# Shaping a Minibinder for a Bacterial DUF937 Protein

The surface that the binder covers on its target, a bacterial DUF937 domain-containing protein, is assembled from several helices and their adjoining loops. It brings together residues from near both ends of the chain and mixes charged, polar and hydrophobic side chains.

Target sequence: MGILDELIGGGQRQKEYRDFVDRYEQGDPSQGYSDQEVLKRYGDVSHAVPPDQYAQAAIVALGKLSPEERAAFVKMLQERATARGVALPGQVAPEPKELGEVLTDLHGKPGQLRDILVSGDAQPQEQAQPSNPIIDMLASPQAKAVLAGIAAMLVKRVMQGSSRTA

Starting binder, 78 residues: SLPPGVTEEALDRLEFPLEIAIISKMYEYKNAYEAGDPKAEAIRRLIESLKRDYKRGRENRDWRLLRRVLERIKASNQ

Computed backbone of the complex, before any changes:
Amino acid sequence: MGILDELIGGGQRQKEYRDFVDRYEQGDPSQGYSDQEVLKRYGDVSHAVPPDQYAQAAIVALGKLSPEERAAFVKMLQERATARGVALPGQVAPEPKELGEVLTDLHGKPGQLRDILVSGDAQPQEQAQPSNPIIDMLASPQAKAVLAGIAAMLVKRVMQGSSRTA
Amino acid sequence: SLPPGVTEEALDRLEFPLEIAIISKMYEYKNAYEAGDPKAEAIRRLIESLKRDYKRGRENRDWRLLRRVLERIKASNQ
């Protein structure tokens, strides 16, 4: 019996996250979950790990996209960062390693990555009402796939129990 | 008992992120130990303190303690 079983609680939460990882790995990374589920799973884990672990998860997630999908993701990222006044490197390479570093840098600055990847504008003409929750949506299918992948890879690493042989 | 304005759902939502964070720190320790990094002992001591406080926070349903555990982990990642 490992210490991981004791910490995770052994059952219900582990099953929820194992199911999420399975859906990510076995299907289209942009499908199989709502935007809200991806944002929840990502939010649960993304800030709880050091930057090097985040970066490795981001590289894996980006590697699952085609070159065309990564290019679309970069275009969306640059456009939305510019619209929000968020500084990006002058050249954003679409390669998983370089793009993962950009994501990791944005992730390390409070709120920046969320501001770029989550679209409040996805609900045009929505009136701000204090009693109604604003429904968050991801800015693109590629953003959804990337955040789902980061969350899934961080969880998978933790749940496998071995850091050296993976 | 929970502080005013803190729901059971909000407390429950802290538990999994904290478990992931502690386990992630355990991997950091294992890597440092295997590399012979002198920081490994400090990481180990931090993990033991975090685990103790996490278990206490869960058992007592102490939202403030659980939040502090999370903040300590975030600070250790810098």

All structures and binding outcomes here are computed predictions, not experimental measurements. Each mutant is made from the running best and compared with it, and substitutions always refer to the binder. The starting design has no reliably predicted position on the target.

## The binder's first helix

The R13Y variant's predicted engagement with the target likely fades. This substitution in helix 1 exchanges a flexible, positive side chain for a neutral aromatic one. Neither design is placed reliably, so contacts cannot explain the decline, and the starting design remains the running best.

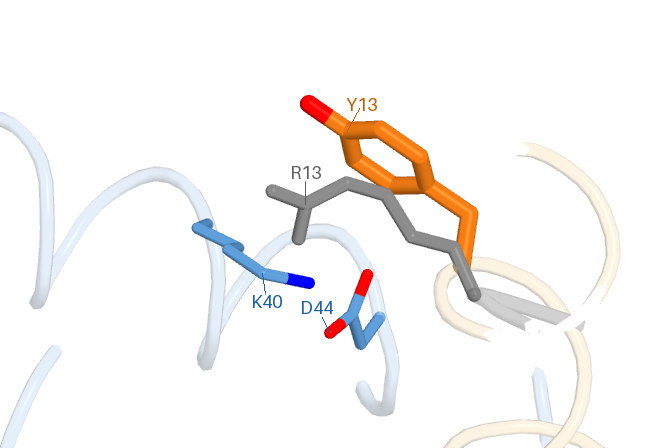
R13Y is shown with the old side chain in gray, the new one in orange and target residues K40 and D44 in blue. Only one of the repeated predictions is pictured each time, with dashes for its possible hydrogen bonds; a bond that most other predictions lack is treated as absent in the text.

F16I+I22L weakens predicted binding. Both helix 1 positions stay hydrophobic, but one loses its aromatic ring and the other changes its branching. Again there is no dependable complex to interpret, and neither substitution is kept.

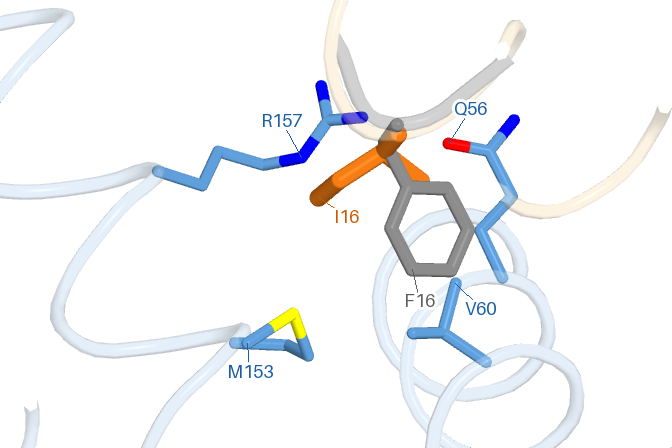
F16I is shown near target Q56, V60, M153 and R157, with the old binder laid onto the new pose.

The P17V mutant is predicted to be strongly affinity-enhancing. The binder now takes a well-defined position, with V17 in helix 1 resting against target D44. Proline lacks the backbone amide hydrogen that helical hydrogen bonding requires, so valine plausibly allows a more regular helix while supplying a compact packing surface. This mutant becomes the running best.

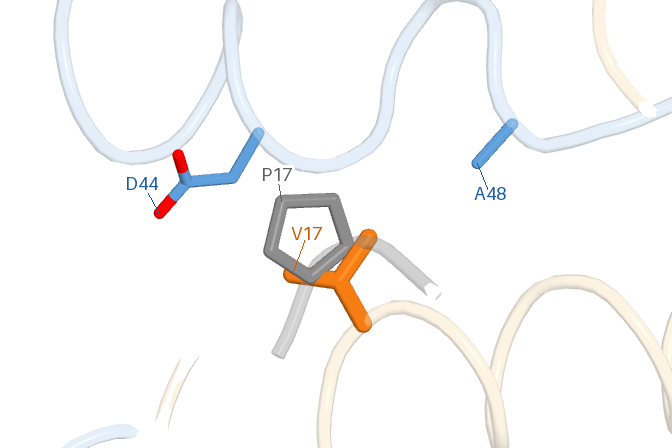
P17V is shown with target D44 and A48.

F16Y+S24E+Y27F probably leaves the binder holding the target far less tightly, according to the prediction. In the running best, binder F16 lies against target R13, Q14, Y17 and M159, and binder Y27 meets target R157. Between them on helix 1, S24 touches target V49 and forms both backbone and side-chain hydrogen bonds with target Q53.

The mutant cannot be placed with confidence and is discarded. A long, charged glutamate may fit poorly where serine sits, although its effect cannot be separated from those of the aromatic substitutions.

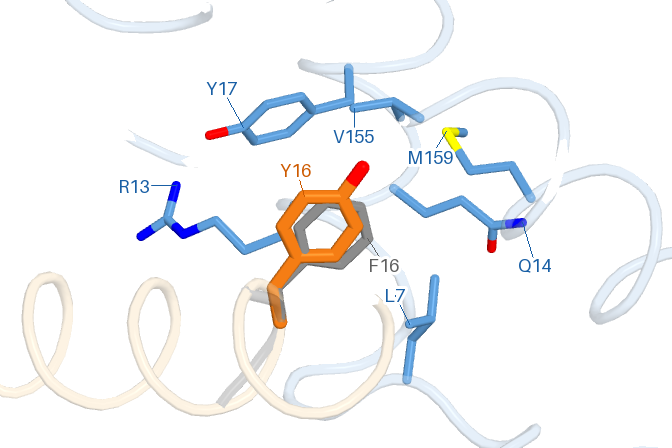
F16Y is shown among target L7, R13, Q14, Y17, V155 and M159, with the variant laid onto the earlier pose.

The I23K variant looks, as modelled, like neither a better nor a worse binder than the running best. Both side chains reach from helix 1 to target V158, suggesting that the hydrocarbon stem of lysine can stand in for isoleucine. The running best stays as it is.

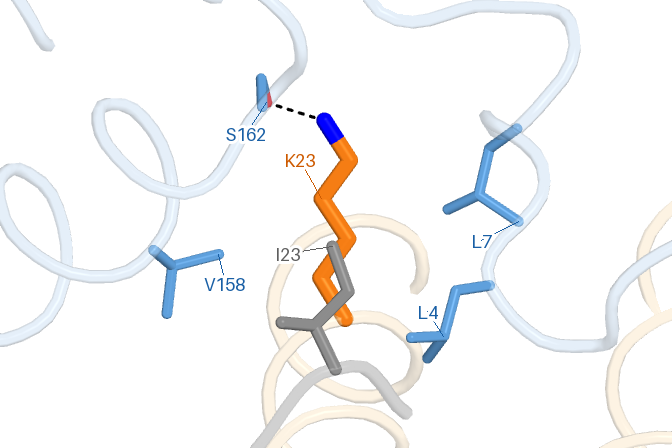
I23K is shown with target L4, L7, V158 and S162.

## The charged patch and neighboring contacts

With R13E+I23K, the binder's predicted hold on the target is tighter. Binder R13 forms a salt bridge with target D44 but also lies close to the positive target K40. Its replacement, E13, bridges to both K40 and R13 of the target, and hydrogen-bonds to and rests against target Y17, although it approaches the negative target E16 and D44. Binder position 23 still meets target V158.

The pose also shifts. Binder F16 gains contact with target G10, and binder E19 with target G9 and G10, while binder E28 leaves target P50 and binder N77 loses a hydrogen bond to the backbone of target H47. Because I23K alone makes little difference, the charge reversal is the likely source of the gain. Both substitutions are carried forward.

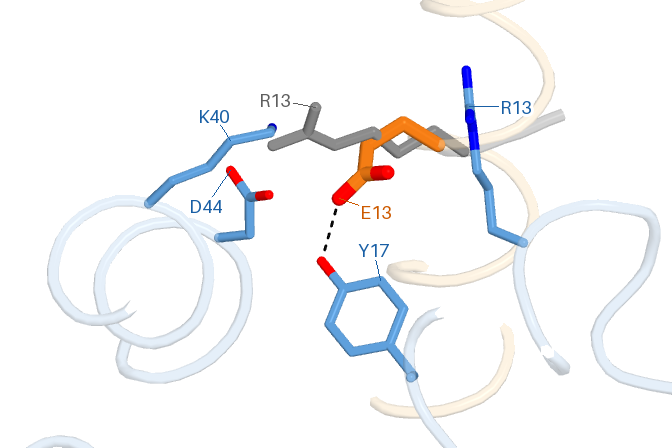
Binder R13E is shown with target R13, Y17, K40 and D44.

The E13R+S24G+K51D variant's engagement with the target is expected to fade sharply. Arginine regains the bridge to target D44 but again faces the like charge of target K40. Glycine at position 24 keeps only the backbone hydrogen bond to target Q53, losing the side-chain bond and the contact with target V49. In helix 2, K51 bonds to the backbone of target I3 and touches target L7, whereas the shorter aspartate only grazes that isoleucine. Any of these losses could contribute, and the mutant is set aside.

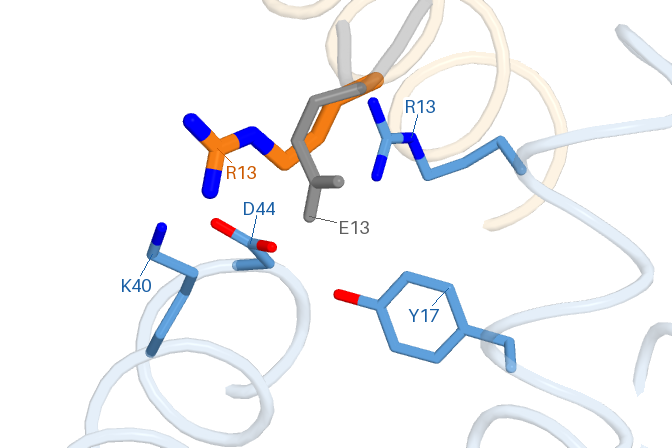
Binder E13R is shown with target R13, Y17, K40 and D44.

E13K+K51N weakens modelled binding. Lysine behaves much like arginine at position 13, pairing with target D44 beside target K40 and giving up the glutamate's salt bridges and hydrogen bond. Binder N51 rests on target I3, but without the backbone hydrogen bond or the contact with target L7. The result fits a preference for negative charge at position 13, though the second substitution clouds that inference. Neither is kept.

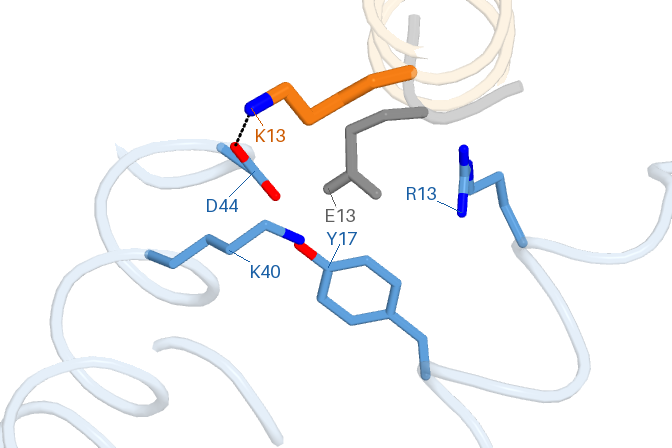
Binder E13K is shown with target R13, Y17, K40 and D44.

## Contacts near the target's termini

A21W+M26Y is classed by the prediction as strongly affinity-reducing. In helix 1 of the running best, A21 sits against target A48, while M26 touches target L4 and L7. The mutant has no trustworthy placement and is dropped. Two alanines in contact leave little room, so tryptophan may force the surfaces apart, but a rigid tyrosine could also suit the leucines less well than flexible methionine.

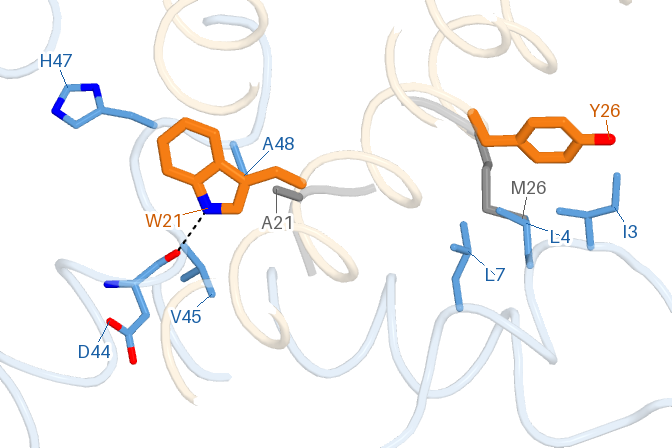
A21W+M26Y is shown with target I3, L4, L7, D44, V45, H47 and A48.

Y27Q+R44Q+R61A probably leaves the binder gripping the target more tightly, as modelled. Binder Y27 lies against target R157, whereas glutamine only brushes target Q53 and R157. R44Q in helix 2 removes a contact with target I3, and loop position 61 has no lasting target contact before or after.

The new contacts arise elsewhere: binder E28 returns to target P50, binder Y54 meets target L4, and binder N77 recovers its bond to the backbone of target H47. Binder E13 gives up its salt bridge to target R13 and its hydrogen bond to target Y17, but escapes the like charge of target D44. Smaller side chains may let the binder settle more favorably, though no single substitution can be credited. All three enter the running best.

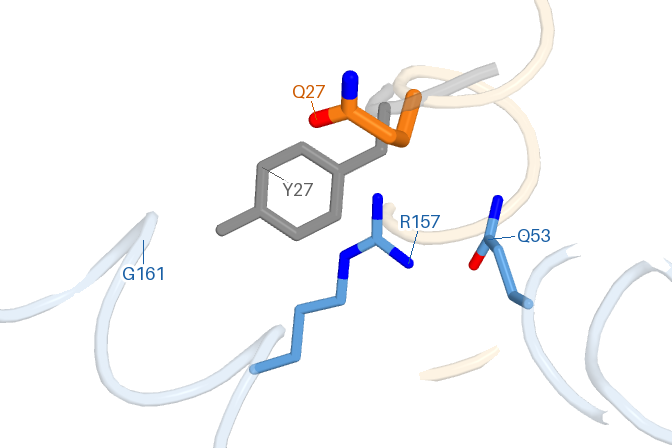
Y27Q is shown with target Q53, R157 and G161.

The K55Y variant looks like a far worse binder than the running best in the prediction. Lysine in helix 2 rests on target I3, whereas tyrosine meets target L7 and hydrogen-bonds to the backbone of target I8. Binder I22 and M26 gain contacts with target L7 and L4, respectively, but binder Y54 loses target L4 and binder E13 again approaches target D44. The ring may disturb the fit of the target's N-terminal segment, although the contacts do not clearly explain so large a decline. K55 stays.

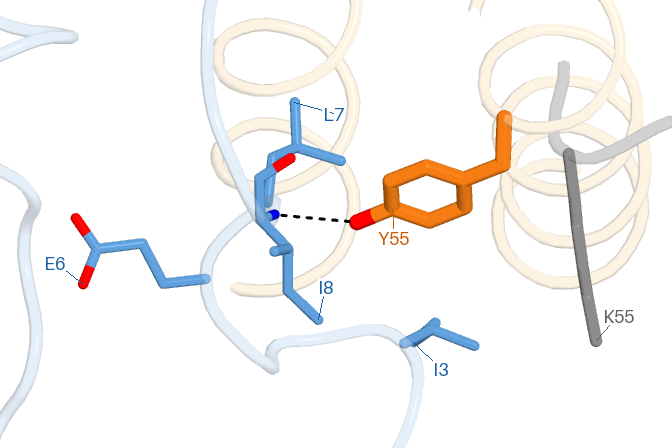
K55Y is shown with target I3, E6, L7 and I8.

## Around the target's H47–P50 loop

With S24E+N31D+K74E, the computed hold on the target is far looser. These substitutions replace the serine that bonds to target Q53, a helix 1 asparagine that skims target D52, and a helix 3 lysine that lies against target H47. No reliable complex emerges, and the mutant is rejected. Crowding at position 24 is again plausible, as is repulsion between the new aspartate and target D52.

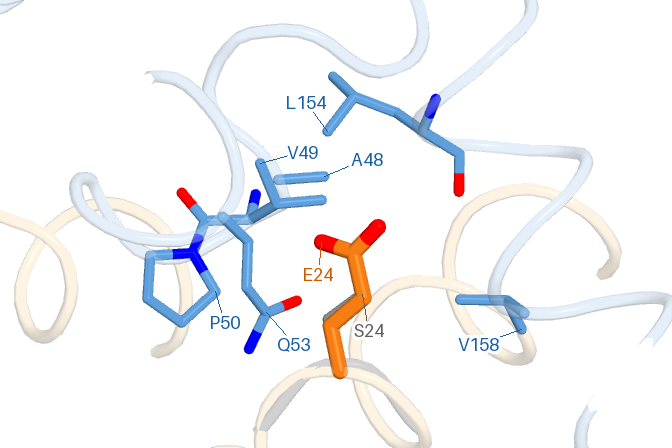
S24E is shown with target A48, V49, P50, Q53, L154 and V158, with the variant laid onto the earlier pose.

The N77S variant's predicted engagement with the target falls steeply. From helix 3, N77 hydrogen-bonds to the backbone of target H47 and V49 and nestles against target V49 and P50. With serine, the binder no longer has a well-defined position. This single substitution isolates the importance of the site: serine is also polar, but probably lacks the reach and the paired donor and acceptor with which an amide can grasp a loop backbone. N77 is retained.

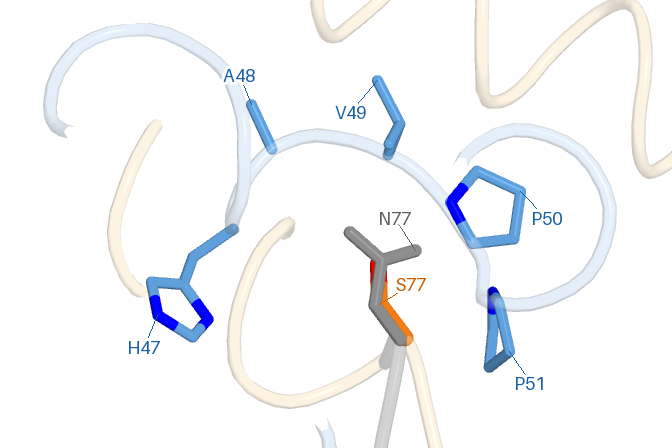
N77S is shown with target H47, A48, V49, P50 and P51.

E19R+A21M+S24T greatly weakens predicted binding. Along helix 1, it reverses a charge beside target L4, enlarges the alanine facing target A48, and adds a methyl group to the serine beside target V49 and Q53. The mutant cannot be positioned reliably and is not kept. Tight space at positions 21 and 24 would fit this and the earlier results, although neither position is tested alone.

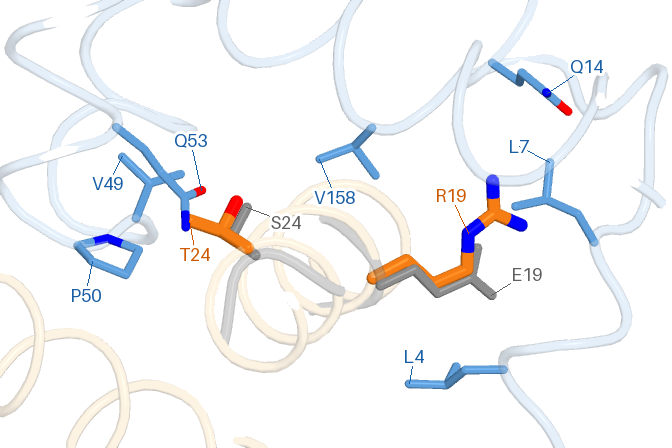
E19R+S24T is shown with target L4, L7, Q14, V49, P50, Q53 and V158, with the variant laid onto the earlier pose.

The E28N+I73A mutant is computed to be strongly affinity-reducing. E28 in helix 1 lies against target P50, while the shorter asparagine only grazes target P50 and Q53. In helix 3, I73A removes a faint contact with target A48. Binder I20 gains target V45, but binder E13 nears target D44, and binder N77 exchanges its bonds to the backbone of target H47 and V49 for one to target A48. The shortened side chains may therefore act indirectly, by changing how the loop is held. Both substitutions are discarded.

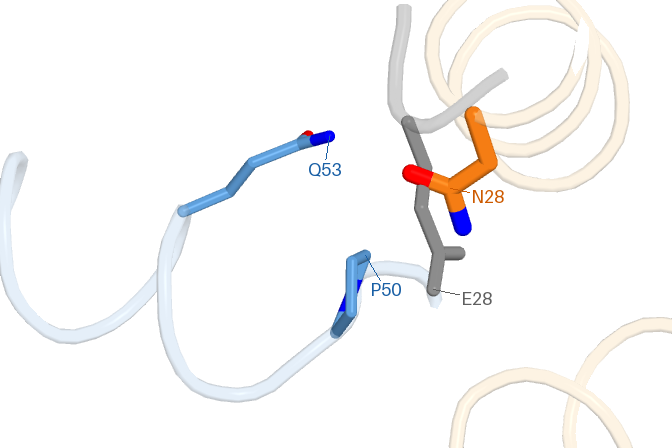
E28N is shown with target P50 and Q53.

## Along the target's R13–Y17 helix

E13K+F16Y probably leaves the modelled binder attached far less tightly. Binder E13 forms a salt bridge with target K40, whereas lysine places a like charge there and pairs with target D44. Tyrosine at position 16 retains the phenylalanine's contacts with target R13, Q14 and Y17, and binder Y54 gains target L7. The charge reversal is the more evident suspect, but a cost from the added hydroxyl cannot be excluded. The running best is unchanged.

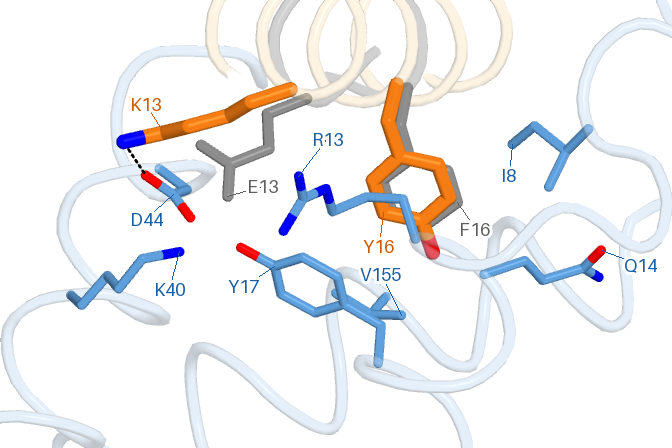
E13K+F16Y is shown with target I8, R13, Q14, Y17, K40, D44 and V155.

The E9Q+K25I variant is predicted to be a much worse binder than the running best. E9 in helix 1 forms a salt bridge with target R13, despite lying near target E16, whereas neutral glutamine scarcely reaches that arginine. Farther along the helix, position 25 only brushes target P50 with either side chain. Binder D12 gains contact with target R13, and binder I73 and N77 with target A48, but these additions do not compensate. The lost salt bridge is a plausible cause, though not an isolated one, and neither substitution is kept.

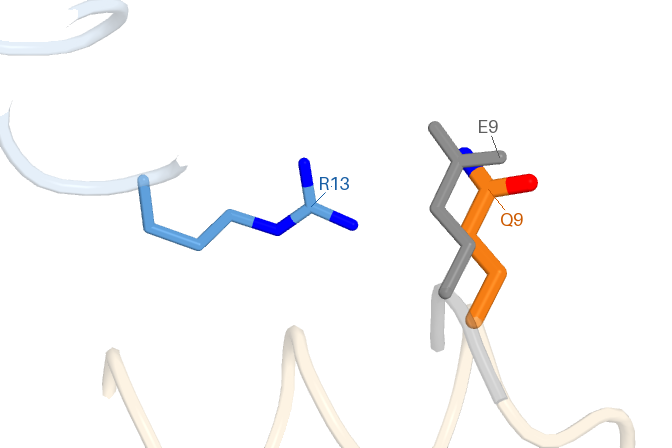
E9Q is shown with target R13.

## The interface as a whole

The best design overall is R13E+P17V+I23K+Y27Q+R44Q+R61A. It has a confidently modelled interface and is predicted to bind far better than the starting design.

Its sequence: SLPPGVTEEALDELEFVLEIAIKSKMQEYKNAYEAGDPKAEAIQRLIESLKRDYKRGRENADWRLLRRVLERIKASNQ

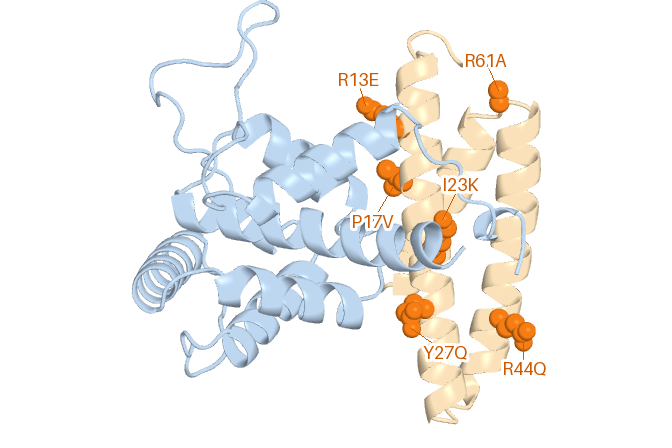
The whole final complex is shown with the target in pale blue, the binder in pale orange and the side chains that differ from the start as orange spheres.

The predictions favor a binder whose first helix carries most of the interface, with valine rather than proline at position 17, against target D44. They appear to favor acidic side chains at positions 9 and 13, facing target R13 and K40, and small ones at positions 21 and 24: alanine against target A48 and a hydrogen-bonding serine at target Q53. Around these, binder F16 covers target R13, Q14 and Y17, binder I20 and K23 meet target V158, and binder E19 and I22 meet target L4.

At the target's H47–P50 loop, the predictions favor an asparagine at binder position 77 to bond with the backbone, flanked by the long side chains of binder E28 and K74. At the target's N terminus, they favor keeping binder K55 against target I3, with binder Y54 against target L4.

The clearest choices to avoid are proline at position 17, tyrosine at 55 and serine at 77, each isolated by a single substitution. The combined mutants suggest, less firmly, that predicted binding also suffers from positive charge at 13, loss of negative charge at 9, bulk at 21 and replacement of the serine at 24.